# Substitutions in a minibinder for the MurT C-terminal domain-containing protein

Our target is the lipid II isoglutaminyl synthase (glutamine-hydrolyzing) subunit MurT C-terminal domain-containing protein from Actinomycetota.

Target sequence: MSGVDEVAGRYRTVQLGDHSVRMLLAKNPAGWQEALSMVDKHADGVVIAVNGQVPDGEDLSWLWDVRFEHFEETSVVAAGERGTDLAVRLGYAGVEHTLVHDTVRAIESCPPGHVEVVANYTAFLQLNRRIP

Starting binder sequence: PPSGRFDVEEAARYAARFDPRIARRLREGFARGDFELVAAHLSYLVYLADRRSPEAGRIARQYLRLIRRYAAEVRQ

Here is the predicted structure of the unmutated complex.
Amino acid sequence: MSGVDEVAGRYRTVQLGDHSVRMLLAKNPAGWQEALSMVDKHADGVVIAVNGQVPDGEDLSWLWDVRFEHFEETSVVAAGERGTDLAVRLGYAGVEHTLVHDTVRAIESCPPGHVEVVANYTAFLQLNRRIP
Amino acid sequence: PPSGRFDVEEAARYAARFDPRIARRLREGFARGDFELVAAHLSYLVYLADRRSPEAGRIARQYLRLIRRYAAEVRQ
């Protein structure tokens, strides 16, 4: 199997400049809850990245069913092609965040150190192709 | 709507029936010309409206379609 498909708990860790990045795949509401629960609470940043080529606002219902944890000491960045929708969701959840659509730049905008990336499948693949 | 054009006050009044924060955000986003943001808030309205009834969901989607058309017209 290629390394990232349906495997729960599969992580990819890579160094990107001053950031040690751990990438977590989330595919559905249960997968998002699981991935978010695995986020290192001592991380310097969390990037949540959502891509989607289908311009269908109705298909984002999974965003509204996911409970986003409040990360008190961690920078949260909404990213991806659908980053605006995600930022809106985080806003209604009361989660402080910034919006940086380019996921690599989103990672770079975090404080130096450990960055957790939680991404849907297409965002995960796109990021995977752009980093070593 | 009979005009076939997005009316932010009409949409905001409808949205307020579900969550007044949406109404405020629709007005703010539209005033700034940030139609992507307006559409994103309307997507949340669709979510809430679907939970209330199929008819409410249909109406919310109509507003979402109207803002997308409006944005395309403004772009040329």

Every structure here is computed, so read each effect on binding as a prediction rather than a measurement.

## 1. Ser43→Gly

Ser43, on the binder's third helix, only grazes the target's Gly57, Trp64 and Asp85. Would the Ser43→Gly variant outcompete the starting design for the target?

Yes, and by a wide predicted margin. Gly43 keeps just a faint contact with Trp64. Removing the side chain may let the helix settle closer, or avoid stripping water from a hydroxyl that has no good partner. This variant becomes the running best.

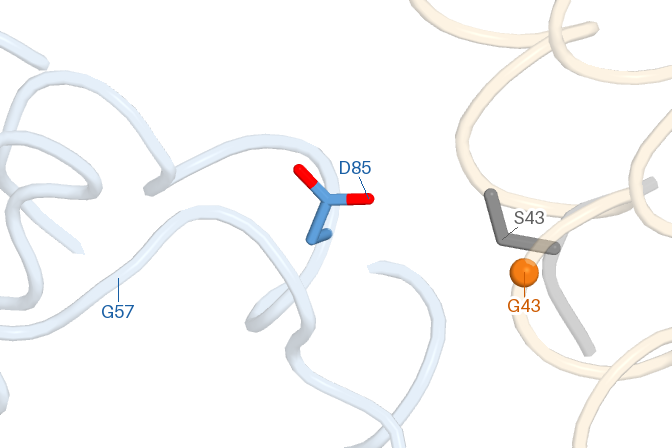
Ser43→Gly, with the old side chain in gray, the new residue in orange, and the target's Gly57 and Asp85 in blue. Here and below, any dashes link polar atoms that lie close in one sampled model; the text follows the consensus of the predictions, so the two can differ.

## 2. Tyr47→Trp

One turn along, the binder's Tyr47 rests against the target's Trp64 and Asp65 and hydrogen-bonds to Asp65. How would you rate Tyr47→Trp as a change to binding?

Harmful, the prediction says, so Tyr47 stays. Tryptophan still meets Trp64 and hydrogen-bonds to Asp65, but no longer lies snugly against the aspartate. The larger ring system probably fits this surface less well.

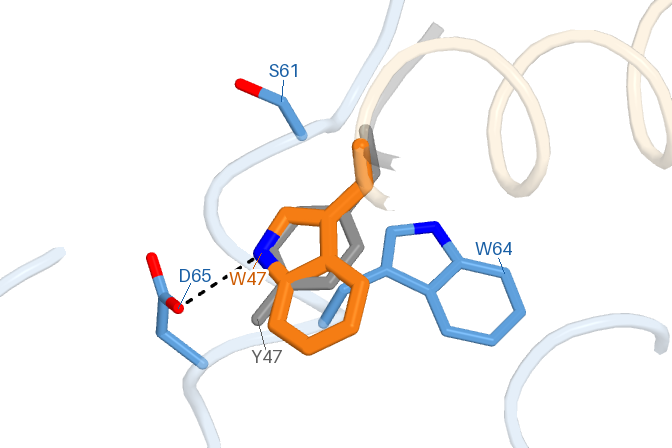
Tyr47→Trp beside the target's Ser61, Trp64 and Asp65.

## 3. Glu36→Lys

The binder's Glu36, earlier in the third helix, leans on the target's Thr84 and hydrogen-bonds to it. Does Glu36→Lys make the binder hold the target better?

No, it is predicted to bind worse, and Glu36 is kept. Lysine only brushes Thr84, and a salt bridge between binder Arg51 and target Asp65 also disappears. A carboxylate can accept a hydrogen bond from threonine's hydroxyl while lysine's charged amine cannot, which may explain part of the loss.

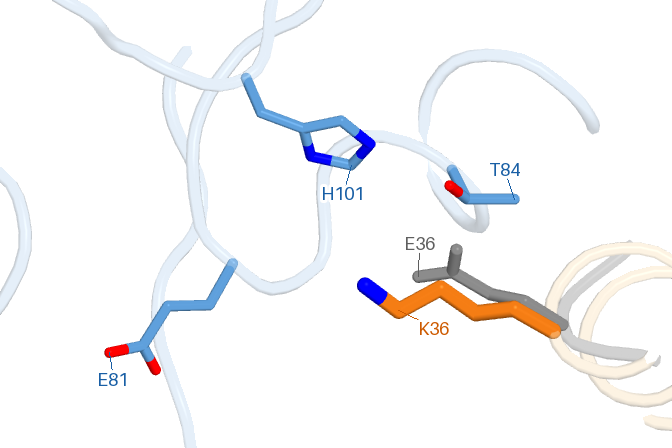
Glu36→Lys with the target's Glu81, Thr84 and His101.

## 4. Tyr47→Phe

Return to binder Tyr47, which contacts target Trp64 and Asp65 and hydrogen-bonds to the latter. How would you describe the impact of Tyr47→Phe, which removes only the hydroxyl?

Negative, according to the prediction, so tyrosine remains. Phenylalanine keeps the Trp64 contact but loses Asp65. Since the ring is unchanged, we can infer that the hydroxyl contributes to the interface.

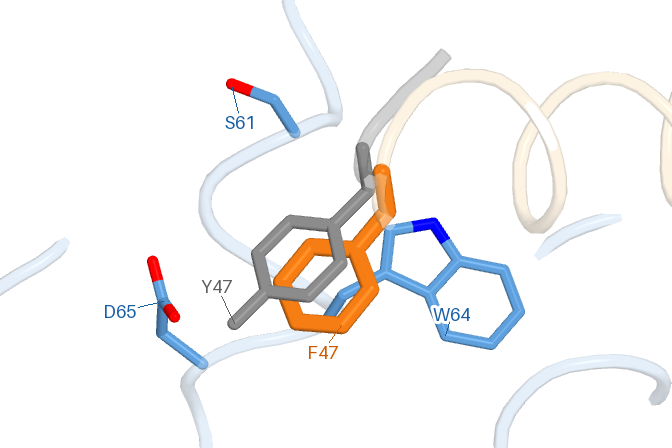
Tyr47→Phe near the target's Ser61, Trp64 and Asp65.

## 5. His41→Glu

His41, in the binder's third helix, sits against the target's Val88 and Tyr92 and hydrogen-bonds to Tyr92. Can you tell me whether the His41→Glu variant binds more tightly or more loosely than the running best?

More tightly, as modelled, and Glu41 is carried forward. It gives up Val88 but keeps both the packing and the hydrogen bond with Tyr92, while binder Arg25 now reaches that tyrosine too. The carboxylate may be a better acceptor for the phenolic hydroxyl, and the added Arg25 contact may also help.

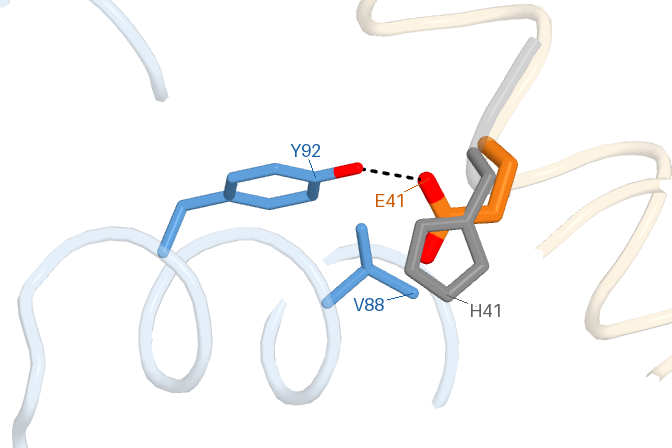
His41→Glu with the target's Val88 and Tyr92.

## 6. Glu41→Leu

Binder Glu41 now lies against target Tyr92 and hydrogen-bonds to it. Would the Glu41→Leu variant outcompete the running best?

No, it is predicted to lose badly, so Glu41 stays. Leucine contacts target Val88 instead, and binder Arg25 also leaves Tyr92. Binder Glu36 gains a hydrogen bond to target His101, but these new contacts apparently cannot replace the hold on Tyr92.

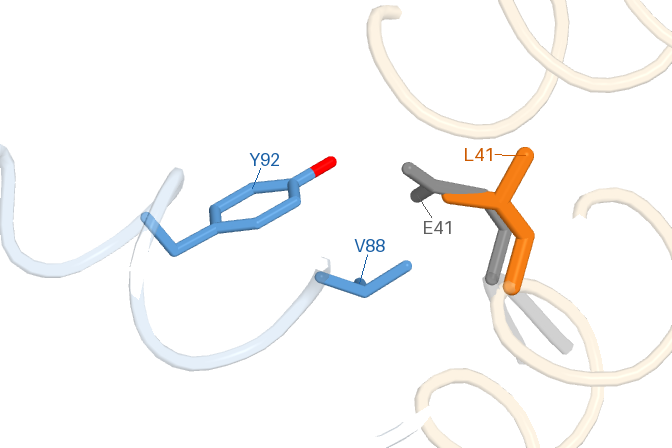
Glu41→Leu beside the target's Val88 and Tyr92.

## 7. Glu41→Trp

Glu41→Trp puts a large aromatic group where the binder's glutamate hydrogen-bonds to target Tyr92. How would you rate this substitution?

Very harmful to predicted binding, and the running best is unchanged. The variant cannot be placed reliably on the target, so we have no contacts to interpret. The indole may be too bulky here, and it lacks glutamate's ability to accept a hydrogen bond.

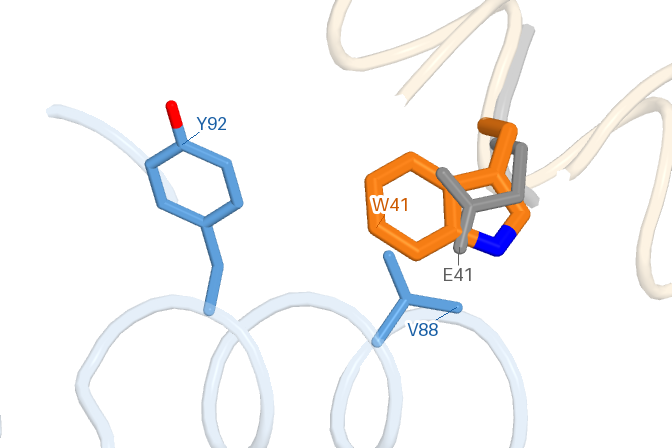
Glu41→Trp with the target's Val88 and Tyr92.

## 8. Ala40→Ser

Ala40, on the binder's third helix, nestles among the target's Thr84, Asp85 and Val88. Does Ala40→Ser improve binding?

No, computed binding falls, and alanine is retained. Serine keeps the same neighbours and even adds a hydrogen bond to Asp85, so the contacts alone do not explain the result. Perhaps burying the hydroxyl costs more than its new bond repays.

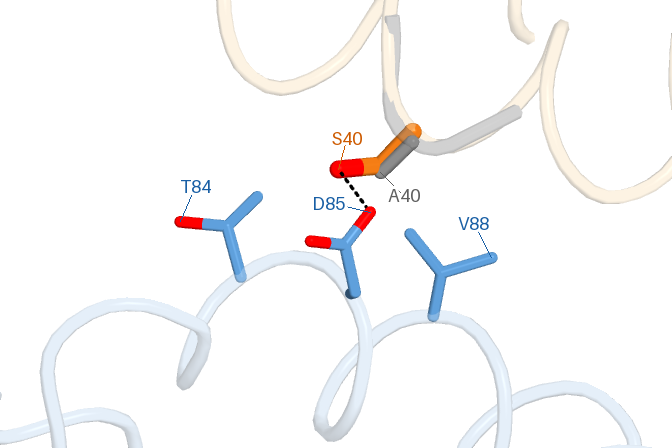
Ala40→Ser among the target's Thr84, Asp85 and Val88.

## 9. Tyr47→Lys

In the running best, binder Tyr47 touches the target's Ser61, Trp64 and Asp65, with a hydrogen bond to Asp65. What impact would you expect from Tyr47→Lys?

A strongly negative one is predicted, so Tyr47 stays. Lysine forms a salt bridge with Asp65 and still meets Trp64, but the packing against Ser61 and Asp65 is gone. A flexible chain probably cannot cover this patch as a rigid ring does, even with a complementary charge.

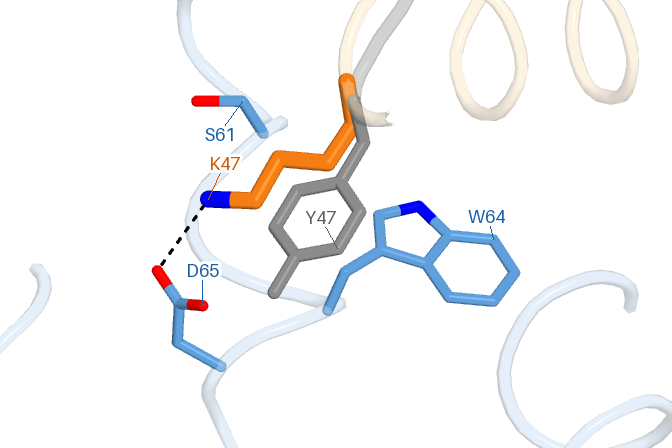
Tyr47→Lys with the target's Ser61, Trp64 and Asp65.

## 10. Arg25→Tyr

Move to the binder's second helix, where Arg25 rests on target Tyr92. Would you say the Arg25→Tyr variant binds more tightly or more loosely than the running best?

Neither; it is expected to bind about as well, and the substitution is not adopted. The new tyrosine also rests on Tyr92. A flat guanidinium group and an aromatic ring seem to offer comparable packing here.

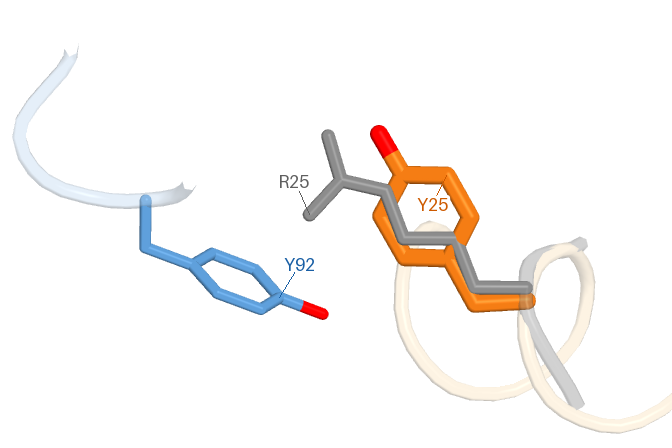
Arg25→Tyr beside the target's Tyr92.

## 11. Arg25→His

Binder Arg25 touches target Tyr92 without hydrogen-bonding to it. Would the Arg25→His variant outcompete the running best?

Yes, the prediction favors it, and it becomes the running best. Histidine preserves the packing and adds a hydrogen bond to Tyr92. Its compact ring probably places a nitrogen at a bonding distance and angle that the polar groups of arginine and tyrosine miss.

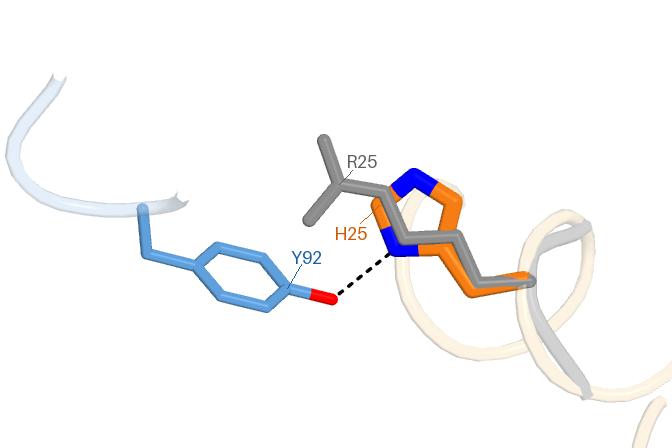
Arg25→His beside the target's Tyr92.

## 12. Glu41→Arg

Binder Glu41 now shares target Tyr92 with His25, each touching it and hydrogen-bonding to it. How would you rate the charge reversal Glu41→Arg?

Severely harmful, by the prediction, so glutamate is kept. Arginine contacts target Val88 instead of Tyr92, and a salt bridge between binder Arg68 and target Glu58 is lost. A long hydrogen-bond donor seems a poor replacement for an acceptor at this position.

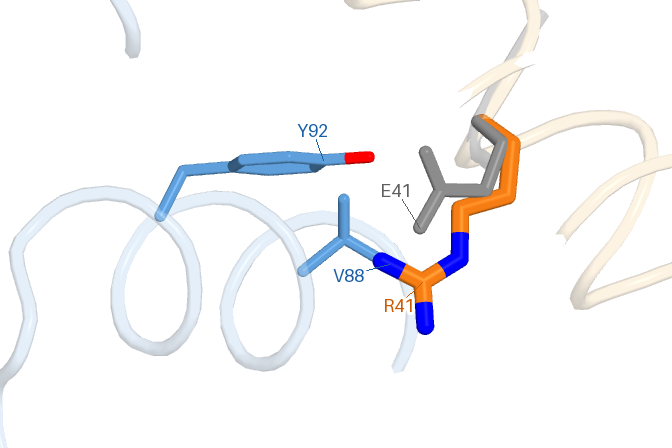
Glu41→Arg near the target's Val88 and Tyr92.

## 13. Glu41→Lys

Glu41→Lys replaces the binder carboxylate that bonds to target Tyr92 with an amine on a slender chain. Does it make the binder hold on better?

No, predicted binding is far worse, and Glu41 remains. No trustworthy arrangement of the complex emerges, so any explanation is tentative. Like arginine, lysine brings a positive charge and cannot accept a hydrogen bond from Tyr92.

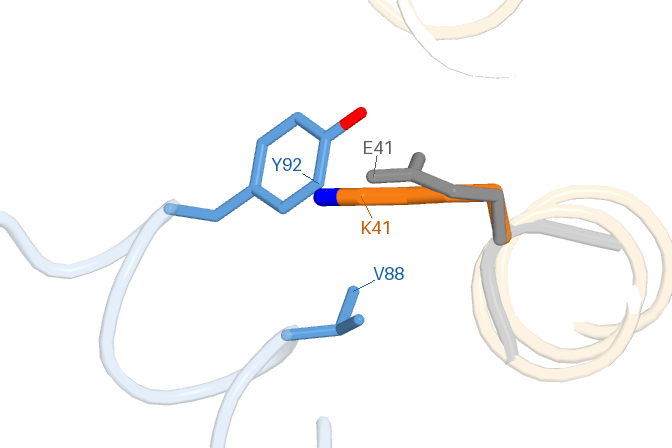
The Glu41→Lys variant laid onto the earlier design's pose, with the target's Val88 and Tyr92.

## 14. Tyr47→Lys with His25 present

Binder Tyr47 still lies against target Ser61, Trp64 and Asp65 and hydrogen-bonds to Asp65. How would you describe the impact of Tyr47→Lys now that the binder carries His25?

Strongly negative again in the prediction, and tyrosine stays. Lysine meets Trp64 and pairs with Asp65, but salt bridges from binder Arg51 to target Asp65 and from binder Arg68 to target Glu58 disappear. Lysine may compete with Arg51 for the aspartate, and the extra bond at Tyr92 apparently does not offset the missing ring.

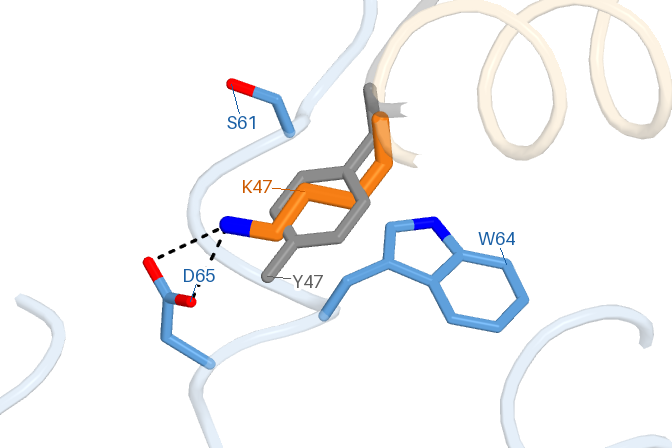
Tyr47→Lys alongside the target's Ser61, Trp64 and Asp65.

## 15. Glu41→Asp

Binder Glu41 both touches target Tyr92 and hydrogen-bonds to it, and Glu41→Asp keeps the charge on a chain one methylene shorter. Can you tell me whether this variant binds more tightly or more loosely than the running best?

Far more loosely, as computed, so Glu41 is retained. Aspartate keeps the hydrogen bond but loses the packing against Tyr92, and binder Arg68 loses its salt bridge to target Glu58. Charge alone seems insufficient: glutamate's reach probably lets it bond and pack without shifting the rest of the interface.

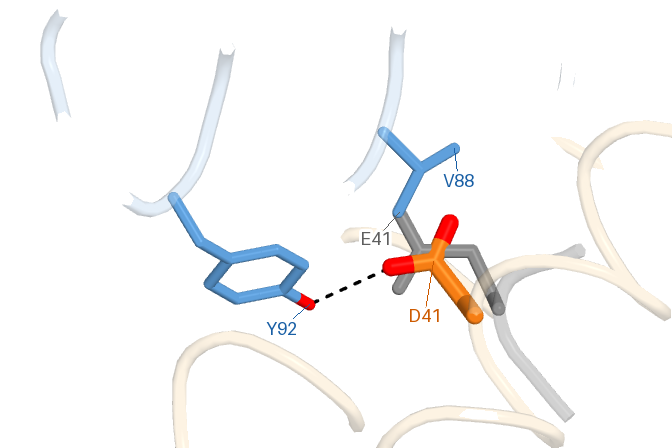
Glu41→Asp with the target's Val88 and Tyr92.

## 16. Arg21→Phe

Arg21, on the binder's second helix, also lies against target Tyr92. Would the Arg21→Phe variant outcompete the running best?

No, it is expected to lose, and Arg21 stays. Phenylalanine only skims Tyr92, and the salt bridge from binder Arg68 to target Glu58 is lost. Arginine's long, flexible chain probably reaches the tyrosine more easily than a rigid phenyl group can.

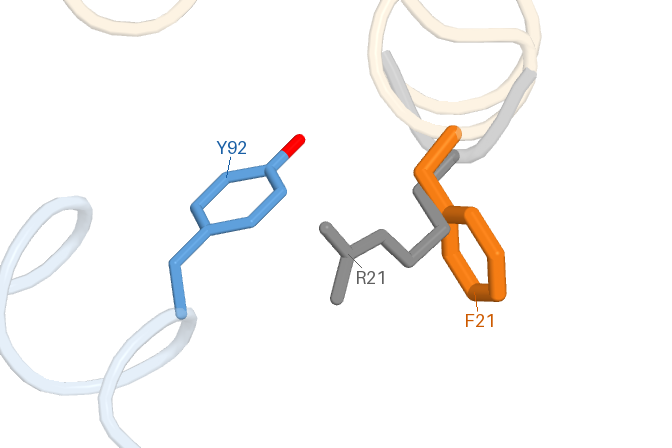
Arg21→Phe beside the target's Tyr92.

## What does this target want from a binder?

The best design overall is Ser43→Gly + His41→Glu + Arg25→His. It is predicted to bind far better than the starting design, and its interface is modelled with confidence.

Final binder sequence: PPSGRFDVEEAARYAARFDPRIARHLREGFARGDFELVAAELGYLVYLADRRSPEAGRIARQYLRLIRRYAAEVRQ

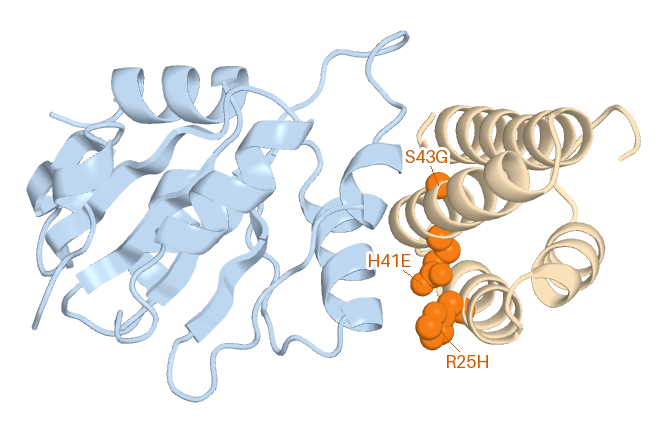
The whole final complex, with the target in pale blue, the binder in pale orange, and the side chains that differ from the start as orange spheres.

The predictions favor a binder that surrounds target Tyr92 with both packing and hydrogen bonds. Binder Glu41 and His25 each supply both, while Arg21 adds packing that phenylalanine does not match. Position 41 appears to need an acceptor with glutamate's reach, since leucine, tryptophan, arginine, lysine and even aspartate all fare far worse.

Along the binder's third helix, the predictions also favor an acceptor such as Glu36 facing target Thr84, a small nonpolar Ala40 against target Thr84, Asp85 and Val88, and glycine over serine at position 43. Binder position 47 is best served by tyrosine, whose ring meets target Trp64 while its hydroxyl bonds to Asp65.

Binder Tyr44 spans target Trp64 and Tyr92, and binder Arg51, Arg61 and Arg68 form salt bridges with target Asp65, Asp59 and Glu58, respectively, although Arg68 also sits near the like charge of target Arg82. No variant changes these positions, so their value is inferred from contacts alone.

What should you avoid? The predictions disfavor a positive charge at binder positions 36, 41 and 47, a serine hydroxyl at 40 or 43, and enlarging the ring or removing the hydroxyl at 47. They favor a new polar contact only when the side chain that makes it also fits the surface.